The target is the CRISPR-associated endoribonuclease Cas2 from Thermoprotei.

Target sequence: MFLITNIIKVKSIKNIVKKYLVVYDITDDKVRLKVSSILKDSGGTRIQYSAFILEVDEDILNEILLRIRRIIGSEKGKVVAIPLCKRDYERMITILHNYYLPREDEVVI

Starting antibody Fv, with VH and VL each numbered sequentially: VH: QVQLKESGPGLVAPSQSLSITCTVSGFSLRSNAVNWVRQPPGKGLEWLGMIFSARTTYYNSALKSRLSISKDNSKSQVFLKMNSLHTDDTARYYCAREGDIPLDYWGQGTTLTVSS VL: DIQMTQSPASLSASVGETVTITCRASGNSKSPLAWYQQKQGKSPQLLVYYASQLADGVPSRFSGSGSGTQYSLKINSLQPEDFGSYYCQHPDEYSTTFGGGTKLEIK

A model of the two together, with the target as the first chain:
């Protein structure tokens, strides 16, 4: 259990950058590729084939989600964006076995 | 409770500039995009452009050199500017909300007449 | 930009008839398509989004269908309030295109 040593009075603060875990499950290959391209082009860090970490403020996140909504349209799919506080992100647990993420110039379907 | 209302000059001379304000209520410009659409008398709908929550803008490619869209989140206002007006720009101008559902709420529109 | 071909441009029909309006997108697109109704002197109103979802308050006699490049709006059992203009709308990643419109008139 962490204690915040300085209590921060939070007003409606614009432009606070946060980490977001974005995961998606999209059936159509072309739509899935476009969604991953949006996340990559927005500065997202891929952590799995269909999962990214974004470090953006809320306005930018909302814009990314709207662009993804336009691309998915009526296709079958789901996108989940989860805000992560610094502590939860630092506690990420990873298990790797013969798993290799694509290179930046590689097409992921 | 979602509302959009356009306000503009009504009549403008050719070669001058247009400035129209869309005032919104019942939703946030920080989580929704706003689109601009016009309709010349007796004709169809023509998309002009849009502004996203983080201020990224996109424009109709045929009009891009003359258009500018901006917003003021604190005033709940979106602005459309168009330069070098022609009589062909005479139309009713609308703003419309885009969120999870596309263009689900429209303003009543404001008429622009470009005439000497 | 994607071109939208909407047909017919005008249509005359009687109350109680069933009509179909179509839109075809240029190229092979899977983008969502929306349908709007505009009564004379009024703002457009959303009828259908994502090809087949009815907007709130839209009567069940309206239905949208289609996929890929070809989409349809069907109006069963026309009512007097259904006369007006209809537009399809195709958004892509960076723009939006409307069809040319269909004027639905009472016969």
């Amino acid at each position: 259990m962490f204690l915040i040593t300085n209590i921060i009075k939070v007003k409606s603060i614009k432009n606070i950058v946060k980490k977001y875990l974005v995961v998606y499950d999209i059936t159509d290959d072309k739509v899935r590729l476009k969604v991953s391209s949006i996340l990559k082009d927005s500065g997202g860090t891929r952590i799995q084939y269909s999962a990214f970490i974004l470090e953006v403020d809320e306005d930018i996140l909302n814009e990314i989600l709207l662009r993804i909504r336009r691309i998915i349209g009526s296709e079958k799919g789901k996108v989940v964006a989860i805000p992560l506080c610094k502590r939860d992100y630092e506690r990420m647990i990873t298990i790797l076995h013969n798993y290799y993420l694509p290179r930046e110039d590689e097409v992921v379907i | 409770q979602v509302q959009l209302k356009e306000s503009g000059p009504g009549l403008v001379a050719p070669s001058q500039s247009l400035s129209i304000t869309c005032t919104v209520s019942g939703f946030s410009l920080r989580s929704n995009a706003v689109n601009w659409v016009r309709q010349p008398p007796g004709k169809g709908l023509e998309w002009l452009g849009m502004i996203f929550s983080a201020r990224t803008t996109y424009y109709n490619s045929a009009l891009k050199s003359r258009l500018s869209i901006s917003k003021d989140n604190s005033k709940s206002q979106v602005f459309l500017k168009m330069n070098s007006l022609h009589t062909d720009d005479t139309a009713r101008y609308y703003c419309a909300r885009e969120g999870d559902i596309p263009l689900d709420y429209w303003g009543q529109g404001t008429t622009l007449t470009v005439s000497s | 930009d994607i071109q939208m071909t909407q047909s017919p441009a005008s249509l005359s029909a009687s109350v109680g008839e069933t009509v179909t309006i179509t839109c075809r997108a240029s190229g092979n697109s899977k983008s969502p398509l929306a349908w709007y109704q505009q009564k004379q002197g009024k703002s457009p109103q959303l009828l259908v989004y994502y090809a087949s979802q009815l907007a709130d308050g839209v009567p069940s006699r309206f239905s949208g269908s289609g996929s890929g490049t070809q989409y349809s709006l069907k109006i069963n059992s026309l009512q007097p309030e259904d006369f007006g203009s209809y537009y399809c709308q195709h958004p892509d990643e960076y723009s939006t295109t409307f069809g040319g419109g269909t004027k639905l008139e009472i016969k």

All structures and binding effects here are computed predictions, not measurements.

## Trial 1: VH 54

VH Ala54 in CDR-H2 rests against target Asp59, Ile60 and Glu63, and its backbone hydrogen-bonds to Glu63. What does A54G do?

The modelled interaction gets stronger, and the change is carried forward. Gly54 keeps the bond to Glu63 and adds a backbone-to-backbone bond with Asp59, while the backbones of VH Arg55 and Thr56 also engage Glu63. Removing the methyl group probably lets the loop settle closer to the target helix.

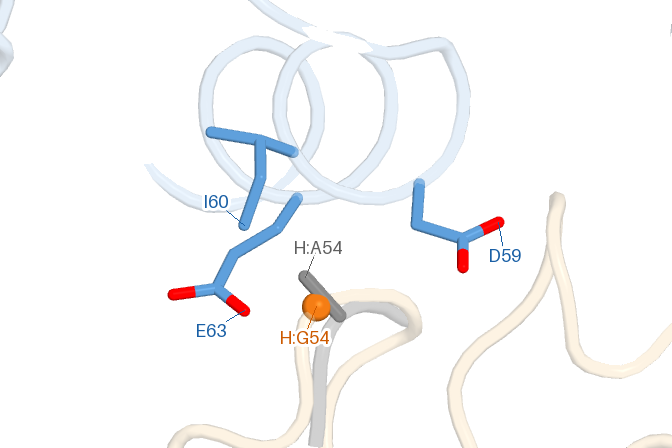
VH A54G beside target Asp59, Ile60 and Glu63, with the old side chain gray, the new one orange and target residues blue. Here and below, any dashes link polar atoms that lie close in one sampled model; the text counts only contacts that most of the models share.

## Trial 2: VL 30 and 53

In the best design so far, VL Lys30 forms a salt bridge with target Glu75 and backbone hydrogen bonds with Ser74. VL Gln53 has no stable contact. How does VL K30Y + Q53N fare?

Predicted affinity stays about the same, and the pair is not kept. Neither new residue holds a lasting contact, which suggests that the lysine's interactions are dispensable.

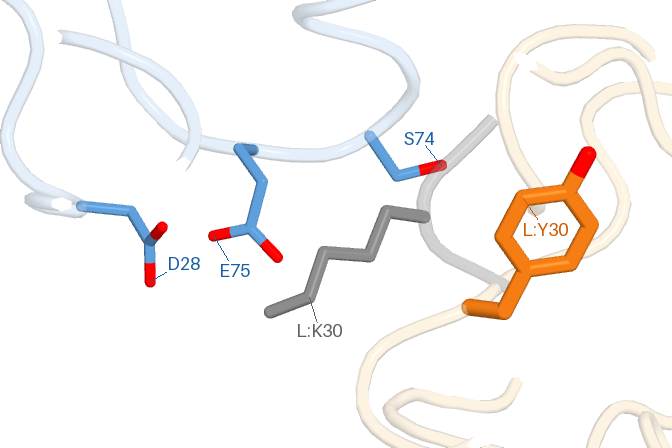
VL K30Y near target Asp28, Ser74 and Glu75.

## Trial 3: VH 53 and VL 50

VH Ser53 hydrogen-bonds to the backbone of target Asp59 and Glu63, and VL Tyr50 lies against target Arg69. What follows from VH S53G + VL Y50S?

The modelled interaction gets weaker, so both changes are dropped. Gly53 only grazes Asp59, and Ser50 only brushes target Gly73 and Ser74. Losing the hydroxyl's bonds, the ring's packing or both could be responsible.

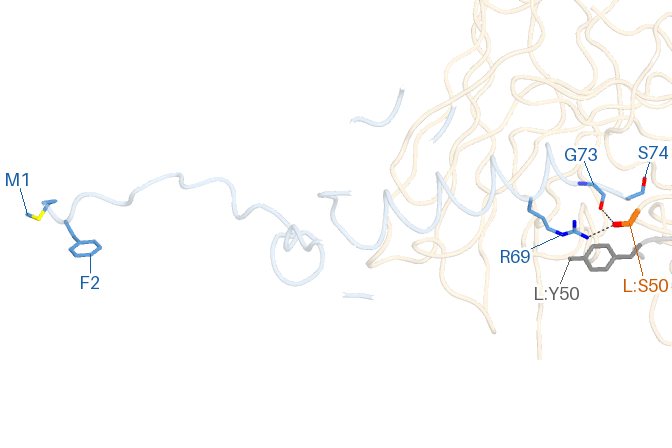
VL Y50S near target Arg69, Gly73 and Ser74.

## Trial 4: VH 30 and VL 31

VH Arg30 makes a salt bridge with target Asp59 and hydrogen bonds with Lys14, Asn15 and Asn62. VL Ser31 lightly touches target Arg70, Gly73 and Ser74. What is the effect of VH R30G + VL S31N?

Predicted affinity hardly moves, and the pair is set aside. Gly30 retains only its backbone bond to Asn62, while Asn31 skims Ser74. The arginine side chain seems to add little, perhaps because exposed polar groups are served almost as well by water.

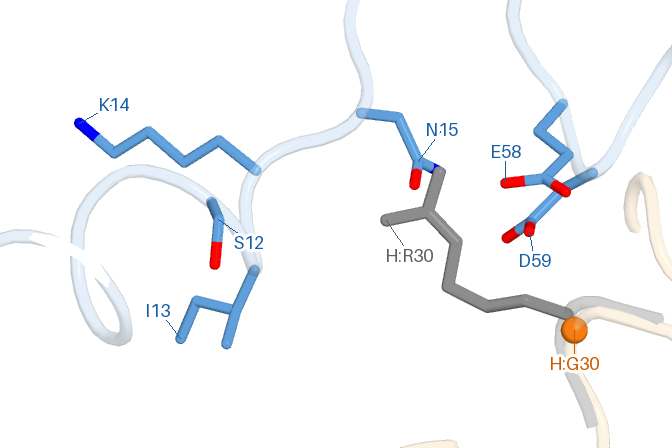
VH R30G near target Lys14, Asn15 and Asp59.

## Trial 5: VH 53

The small hydroxyl of VH Ser53 bonds to the target backbone at Asp59 and Glu63, both acidic residues. How does S53R affect the complex?

Predicted affinity falls sharply, and the change is rejected. The variant cannot be placed reliably on the target, so its contacts are unknown. Arginine complements the nearby charges but is probably too long for a site this close to the helix.

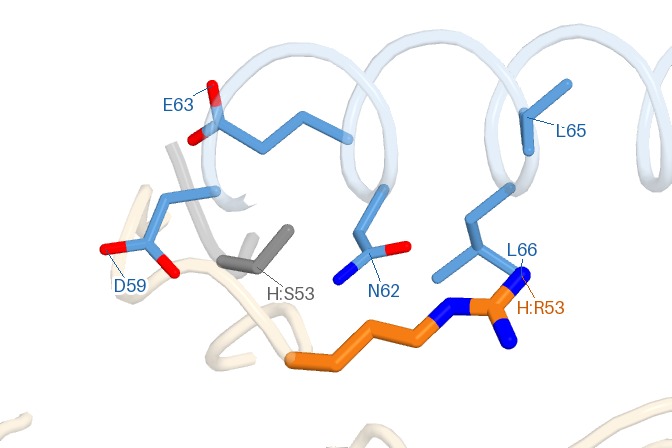
VH S53R near target Asp59, Asn62, Glu63 and Leu66.

## Trial 6: VH 53

What happens with VH S53N, which puts an amide in place of the hydroxyl bonded to target Asp59 and Glu63?

The modelled interaction gets weaker, and serine stays. Asn53 leans on target Asn62 and Glu63 without reproducing serine's hydrogen bonds, and VH Gly54 loses its bond to Asp59. In this design, the extra bulk appears to disturb the loop's fit.

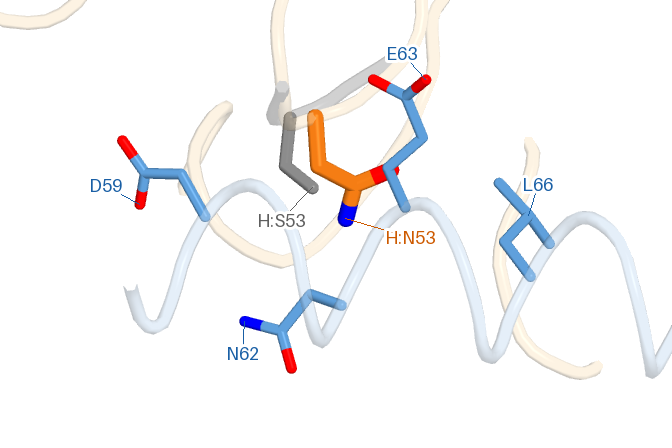
VH S53N near target Asp59, Asn62, Glu63 and Leu66.

## Trial 7: VH 52 and 54

VH Phe52 lies across target Glu63, Leu66 and Arg67, while VH Gly54 makes backbone bonds with Asp59 and Glu63. Where does VH F52H + G54A lead?

It leads to a large fall in predicted affinity, with no dependable binding pose, and is discarded. Restoring alanine undoes trial 1, and the more polar histidine may cover Leu66 less well. Its share of the loss cannot be separated out.

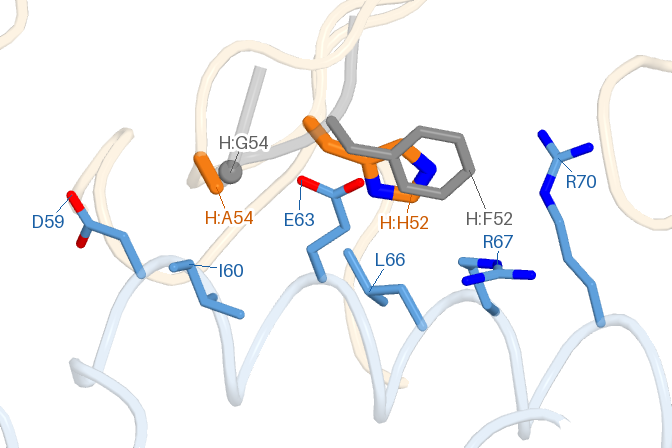
VH F52H + G54A near target Asp59, Ile60, Glu63, Leu66 and Arg67.

## Trial 8: VH 100

VH Asp100 in CDR-H3 makes only glancing contact with target Arg69 in the best design so far. What does D100S bring?

The modelled interaction is essentially unchanged, and aspartate remains. Ser100 just reaches target Ile4 and Ile7. Neither small polar residue engages the target firmly, so the negative charge here seems to matter little.

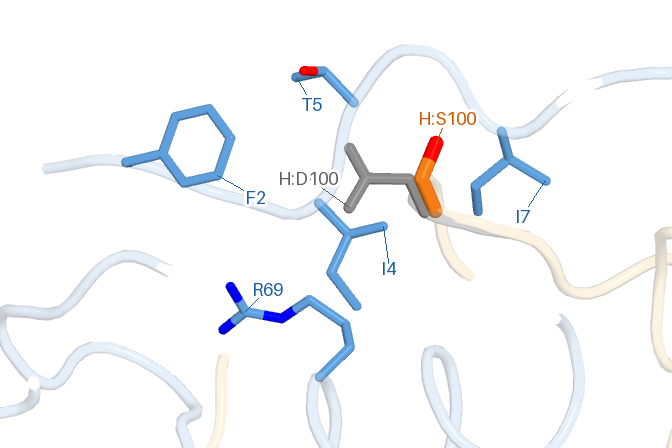
VH D100S near target Ile4, Ile7 and Arg69.

## Trial 9: VH 54

VH Gly54 bonds through its backbone to target Asp59 and Glu63. What comes of placing a positive charge beside these acids with G54R?

The modelled interaction gets much weaker, so glycine is retained. Arg54 presses against target Asp59, Ile60 and Glu63 but forms no salt bridge. The backbone bonds from VH 54, 55 and 56 disappear, probably because the side chain props the loop away from the helix.

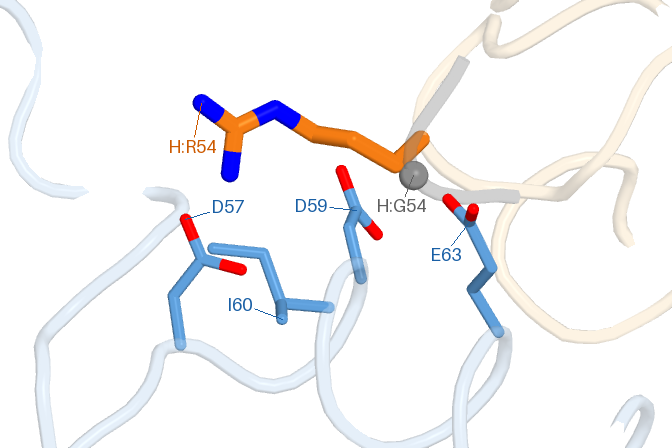
VH G54R near target Asp59, Ile60 and Glu63.

## Trial 10: VH 54

Asparagine is neutral and can often adopt backbone shapes typical of glycine. How does VH G54N fare at the position bonded to target Asp59 and Glu63?

Predicted affinity falls steeply, and the change is not kept. Asn54 contacts target Asp59, Ile60 and Glu63, and the same backbone bonds vanish as with arginine. Since alanine also does worse than glycine, the likely requirement is the absence of a side chain.

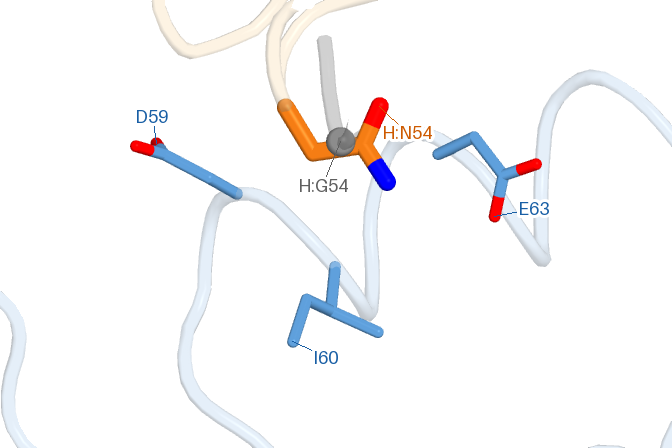
VH G54N near target Asp59, Ile60 and Glu63.

## Trial 11: VH 50 and 98

VH Met50 sits against target Arg70. VH Glu98 forms a salt bridge with that arginine and touches target Leu66. What results from VH M50W + E98L?

The modelled interaction becomes far weaker, no trustworthy pose emerges, and the pair is dropped. Leucine cannot balance the charge of Arg70, and tryptophan may crowd it. Either could account for the loss.

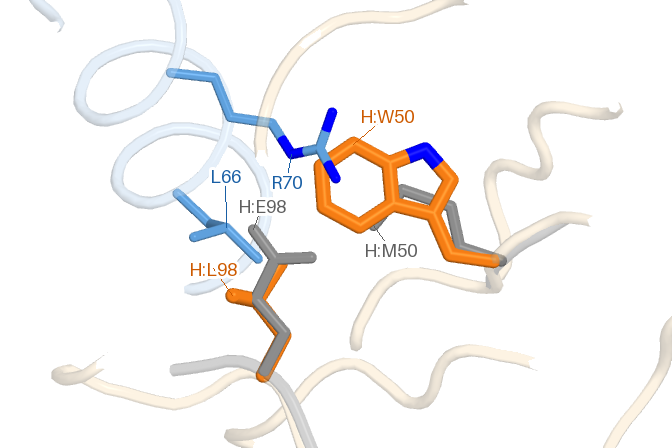
VH M50W + E98L, overlaid on the earlier design's pose, near target Leu66 and Arg70.

## Trial 12: VH 52 and 53

VH Phe52 covers target Glu63, Leu66 and Arg67, and VH Ser53 bonds to the backbone of Asp59 and Glu63. What does VH F52N + S53K do?

Predicted affinity falls a long way, and neither change is kept. The binding pose is too uncertain to read contacts from. Lysine may be too long, as arginine seemed to be at 53, and asparagine gives up the aromatic surface at 52.

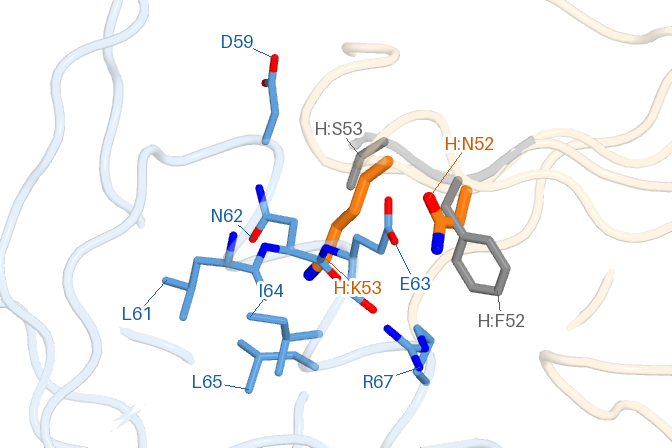
VH F52N + S53K, overlaid on the earlier design's pose, near target Asp59, Asn62, Glu63 and Arg67.

## Trial 13: VL 31 and 50

VL Ser31 brushes target Arg70, Gly73 and Ser74, and VL Tyr50 rests on target Arg69. How does the design respond to VL S31G + Y50R?

Predicted affinity rises, and both changes join the best design so far. Gly31 still only grazes Gly73 and Ser74, while Arg50 sits close to Arg69, a like charge that would normally repel it. These contacts do not explain the gain, and neither change can be credited alone.

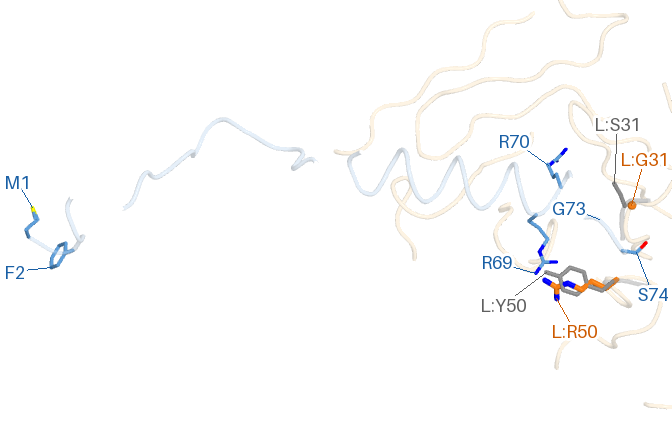
VL S31G + Y50R near target Arg69, Arg70, Gly73 and Ser74.

## Trial 14: VH 100 and VL 91

In the updated design, VH Asp100 forms a salt bridge with target Arg69, and VL Pro91 in CDR-L3 scarcely reaches target Arg70. What is the result of VH D100F + VL P91F?

The modelled interaction gets stronger, and both are carried forward. Phe100 nestles against target Leu65, Leu66 and Arg69, while Phe91 lies against Arg70. VL Arg50 also gains contacts with target Gly73 and Ser74. Covering the leucines and the arginine side chains with aromatic rings plausibly outweighs the lost salt bridge, though each ring's contribution is unknown.

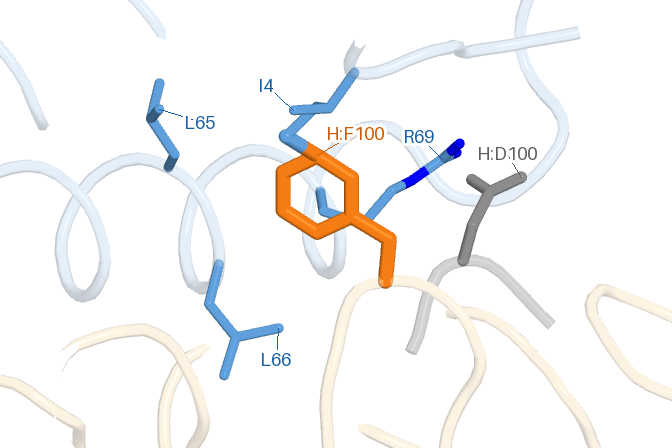
VH D100F near target Leu65, Leu66 and Arg69.

## Trial 15: VL 93

VL Glu93 forms salt bridges with target Lys34 and Arg67 and also touches Ile38 and Ile71. What happens with E93Y?

Predicted affinity falls, so glutamate stays. Tyr93 contacts Lys34 and Ile71 but makes neither salt bridge, and neighboring VL Tyr94 loses its hold on Arg67. A site between two positive residues probably suits an acid better than a ring.

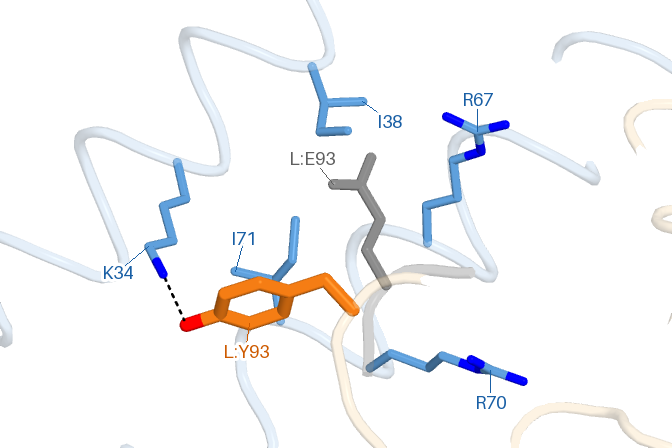
VL E93Y near target Lys34, Ile38, Arg67 and Ile71.

## Trial 16: VH 30

VH Arg30 pairs with target Asp59, hydrogen-bonds to Asn15 and bonds through its backbone to Asn62. What does R30Y do?

There is no appreciable shift in predicted affinity, and arginine is kept. Tyr30 lies against target Lys14, Asn15 and Asp59 and preserves the bond to Asn62. Together with trial 4, this suggests a position tolerant of very different residues.

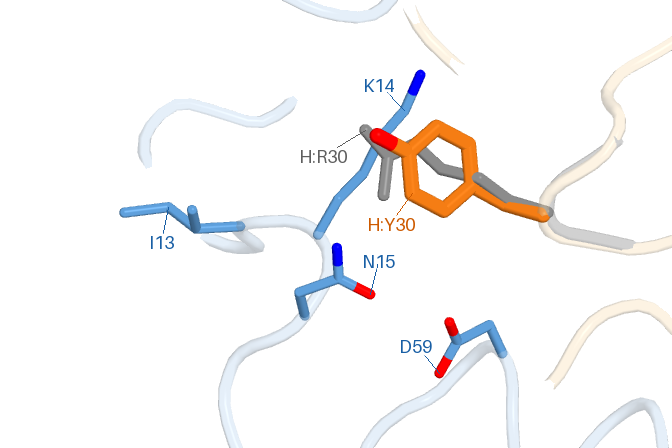
VH R30Y near target Lys14, Asn15 and Asp59.

## Trial 17: VL 32 and 92

VL Pro32 touches target Arg70 and Gly73, and the backbone of VL Asp92 hydrogen-bonds to Arg70. How does VL P32R + D92G compare?

The modelled interaction holds about level, and the pair is not adopted. Arg32 contacts target Ile71 and bonds to its backbone, while Gly92 keeps the bond to Arg70, which needs no side chain. The gains may be offset by lost packing at VL Phe91 and Glu93.

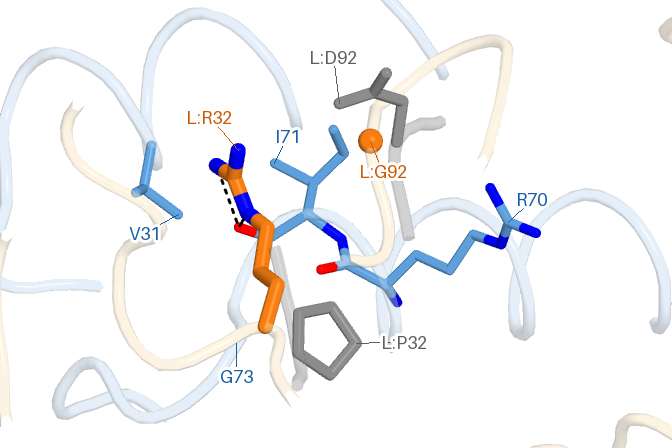
VL P32R + D92G near target Arg70, Ile71 and Gly73.

## Trial 18: VH 53 and 99

VH Ser53 still bonds to the backbone of target Asp59 and Glu63, and VH Gly99 lightly touches target Leu66. What comes of VH S53N + G99S?

Predicted affinity is about the same, and neither change is kept. Asn53 again rests against target Asn62 and Glu63, while Ser99 only grazes Leu66. Unlike in trial 6, VH Gly54 keeps its bond to Asp59. Either Ser99 or the changes adopted since then may make asparagine easier to accommodate.

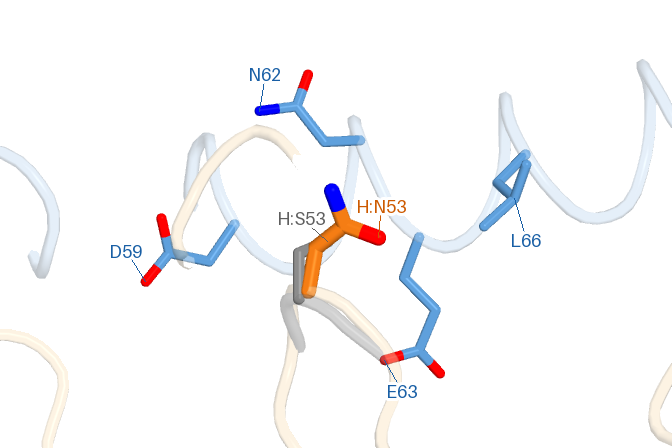
VH S53N near target Asp59, Asn62, Glu63 and Leu66.

## The design and its target

The overall best design comes from trial 14 and carries VH A54G + D100F and VL S31G + Y50R + P91F. Its predicted affinity is far above that of the starting antibody, and its interface is modelled with confidence.

Final sequence: VH: QVQLKESGPGLVAPSQSLSITCTVSGFSLRSNAVNWVRQPPGKGLEWLGMIFSGRTTYYNSALKSRLSISKDNSKSQVFLKMNSLHTDDTARYYCAREGFIPLDYWGQGTTLTVSS VL: DIQMTQSPASLSASVGETVTITCRASGNSKGPLAWYQQKQGKSPQLLVYRASQLADGVPSRFSGSGSGTQYSLKINSLQPEDFGSYYCQHFDEYSTTFGGGTKLEIK

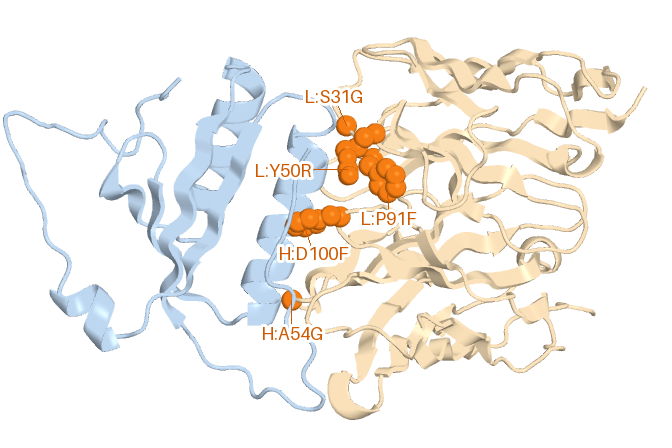
The whole final complex, with the target pale blue, the binder pale orange and side chains that differ from the start as orange spheres.

The predictions favor a binder that fits closely along the target helix from Asp59 to Arg70. At the acidic end, they favor glycine at VH 54, which lets the loop's backbone bond to target Asp59 and Glu63, and a small hydrogen-bonding serine at VH 53.

Further along, the best design covers target Leu65, Leu66 and the nearby arginines with phenylalanines at VH 52, VH 100 and VL 91. Target Arg70 is also held by VH Met50, the acid of VH Glu98 and the CDR-L3 backbone. VL Gly31 and Arg50 are favored as a pair, for unclear reasons. All of these side chains were tested only in combination, whereas a single change supports glutamate at VL 93, between target Lys34 and Arg67. VH 30 and VL 30 appear tolerant.

The predictions argue against any side chain at VH 54, long basic residues at VH 53 despite the nearby acids, removing the charge at VL 93, and making the surroundings of target Arg70 both bulkier and uncharged at VH 50 and 98.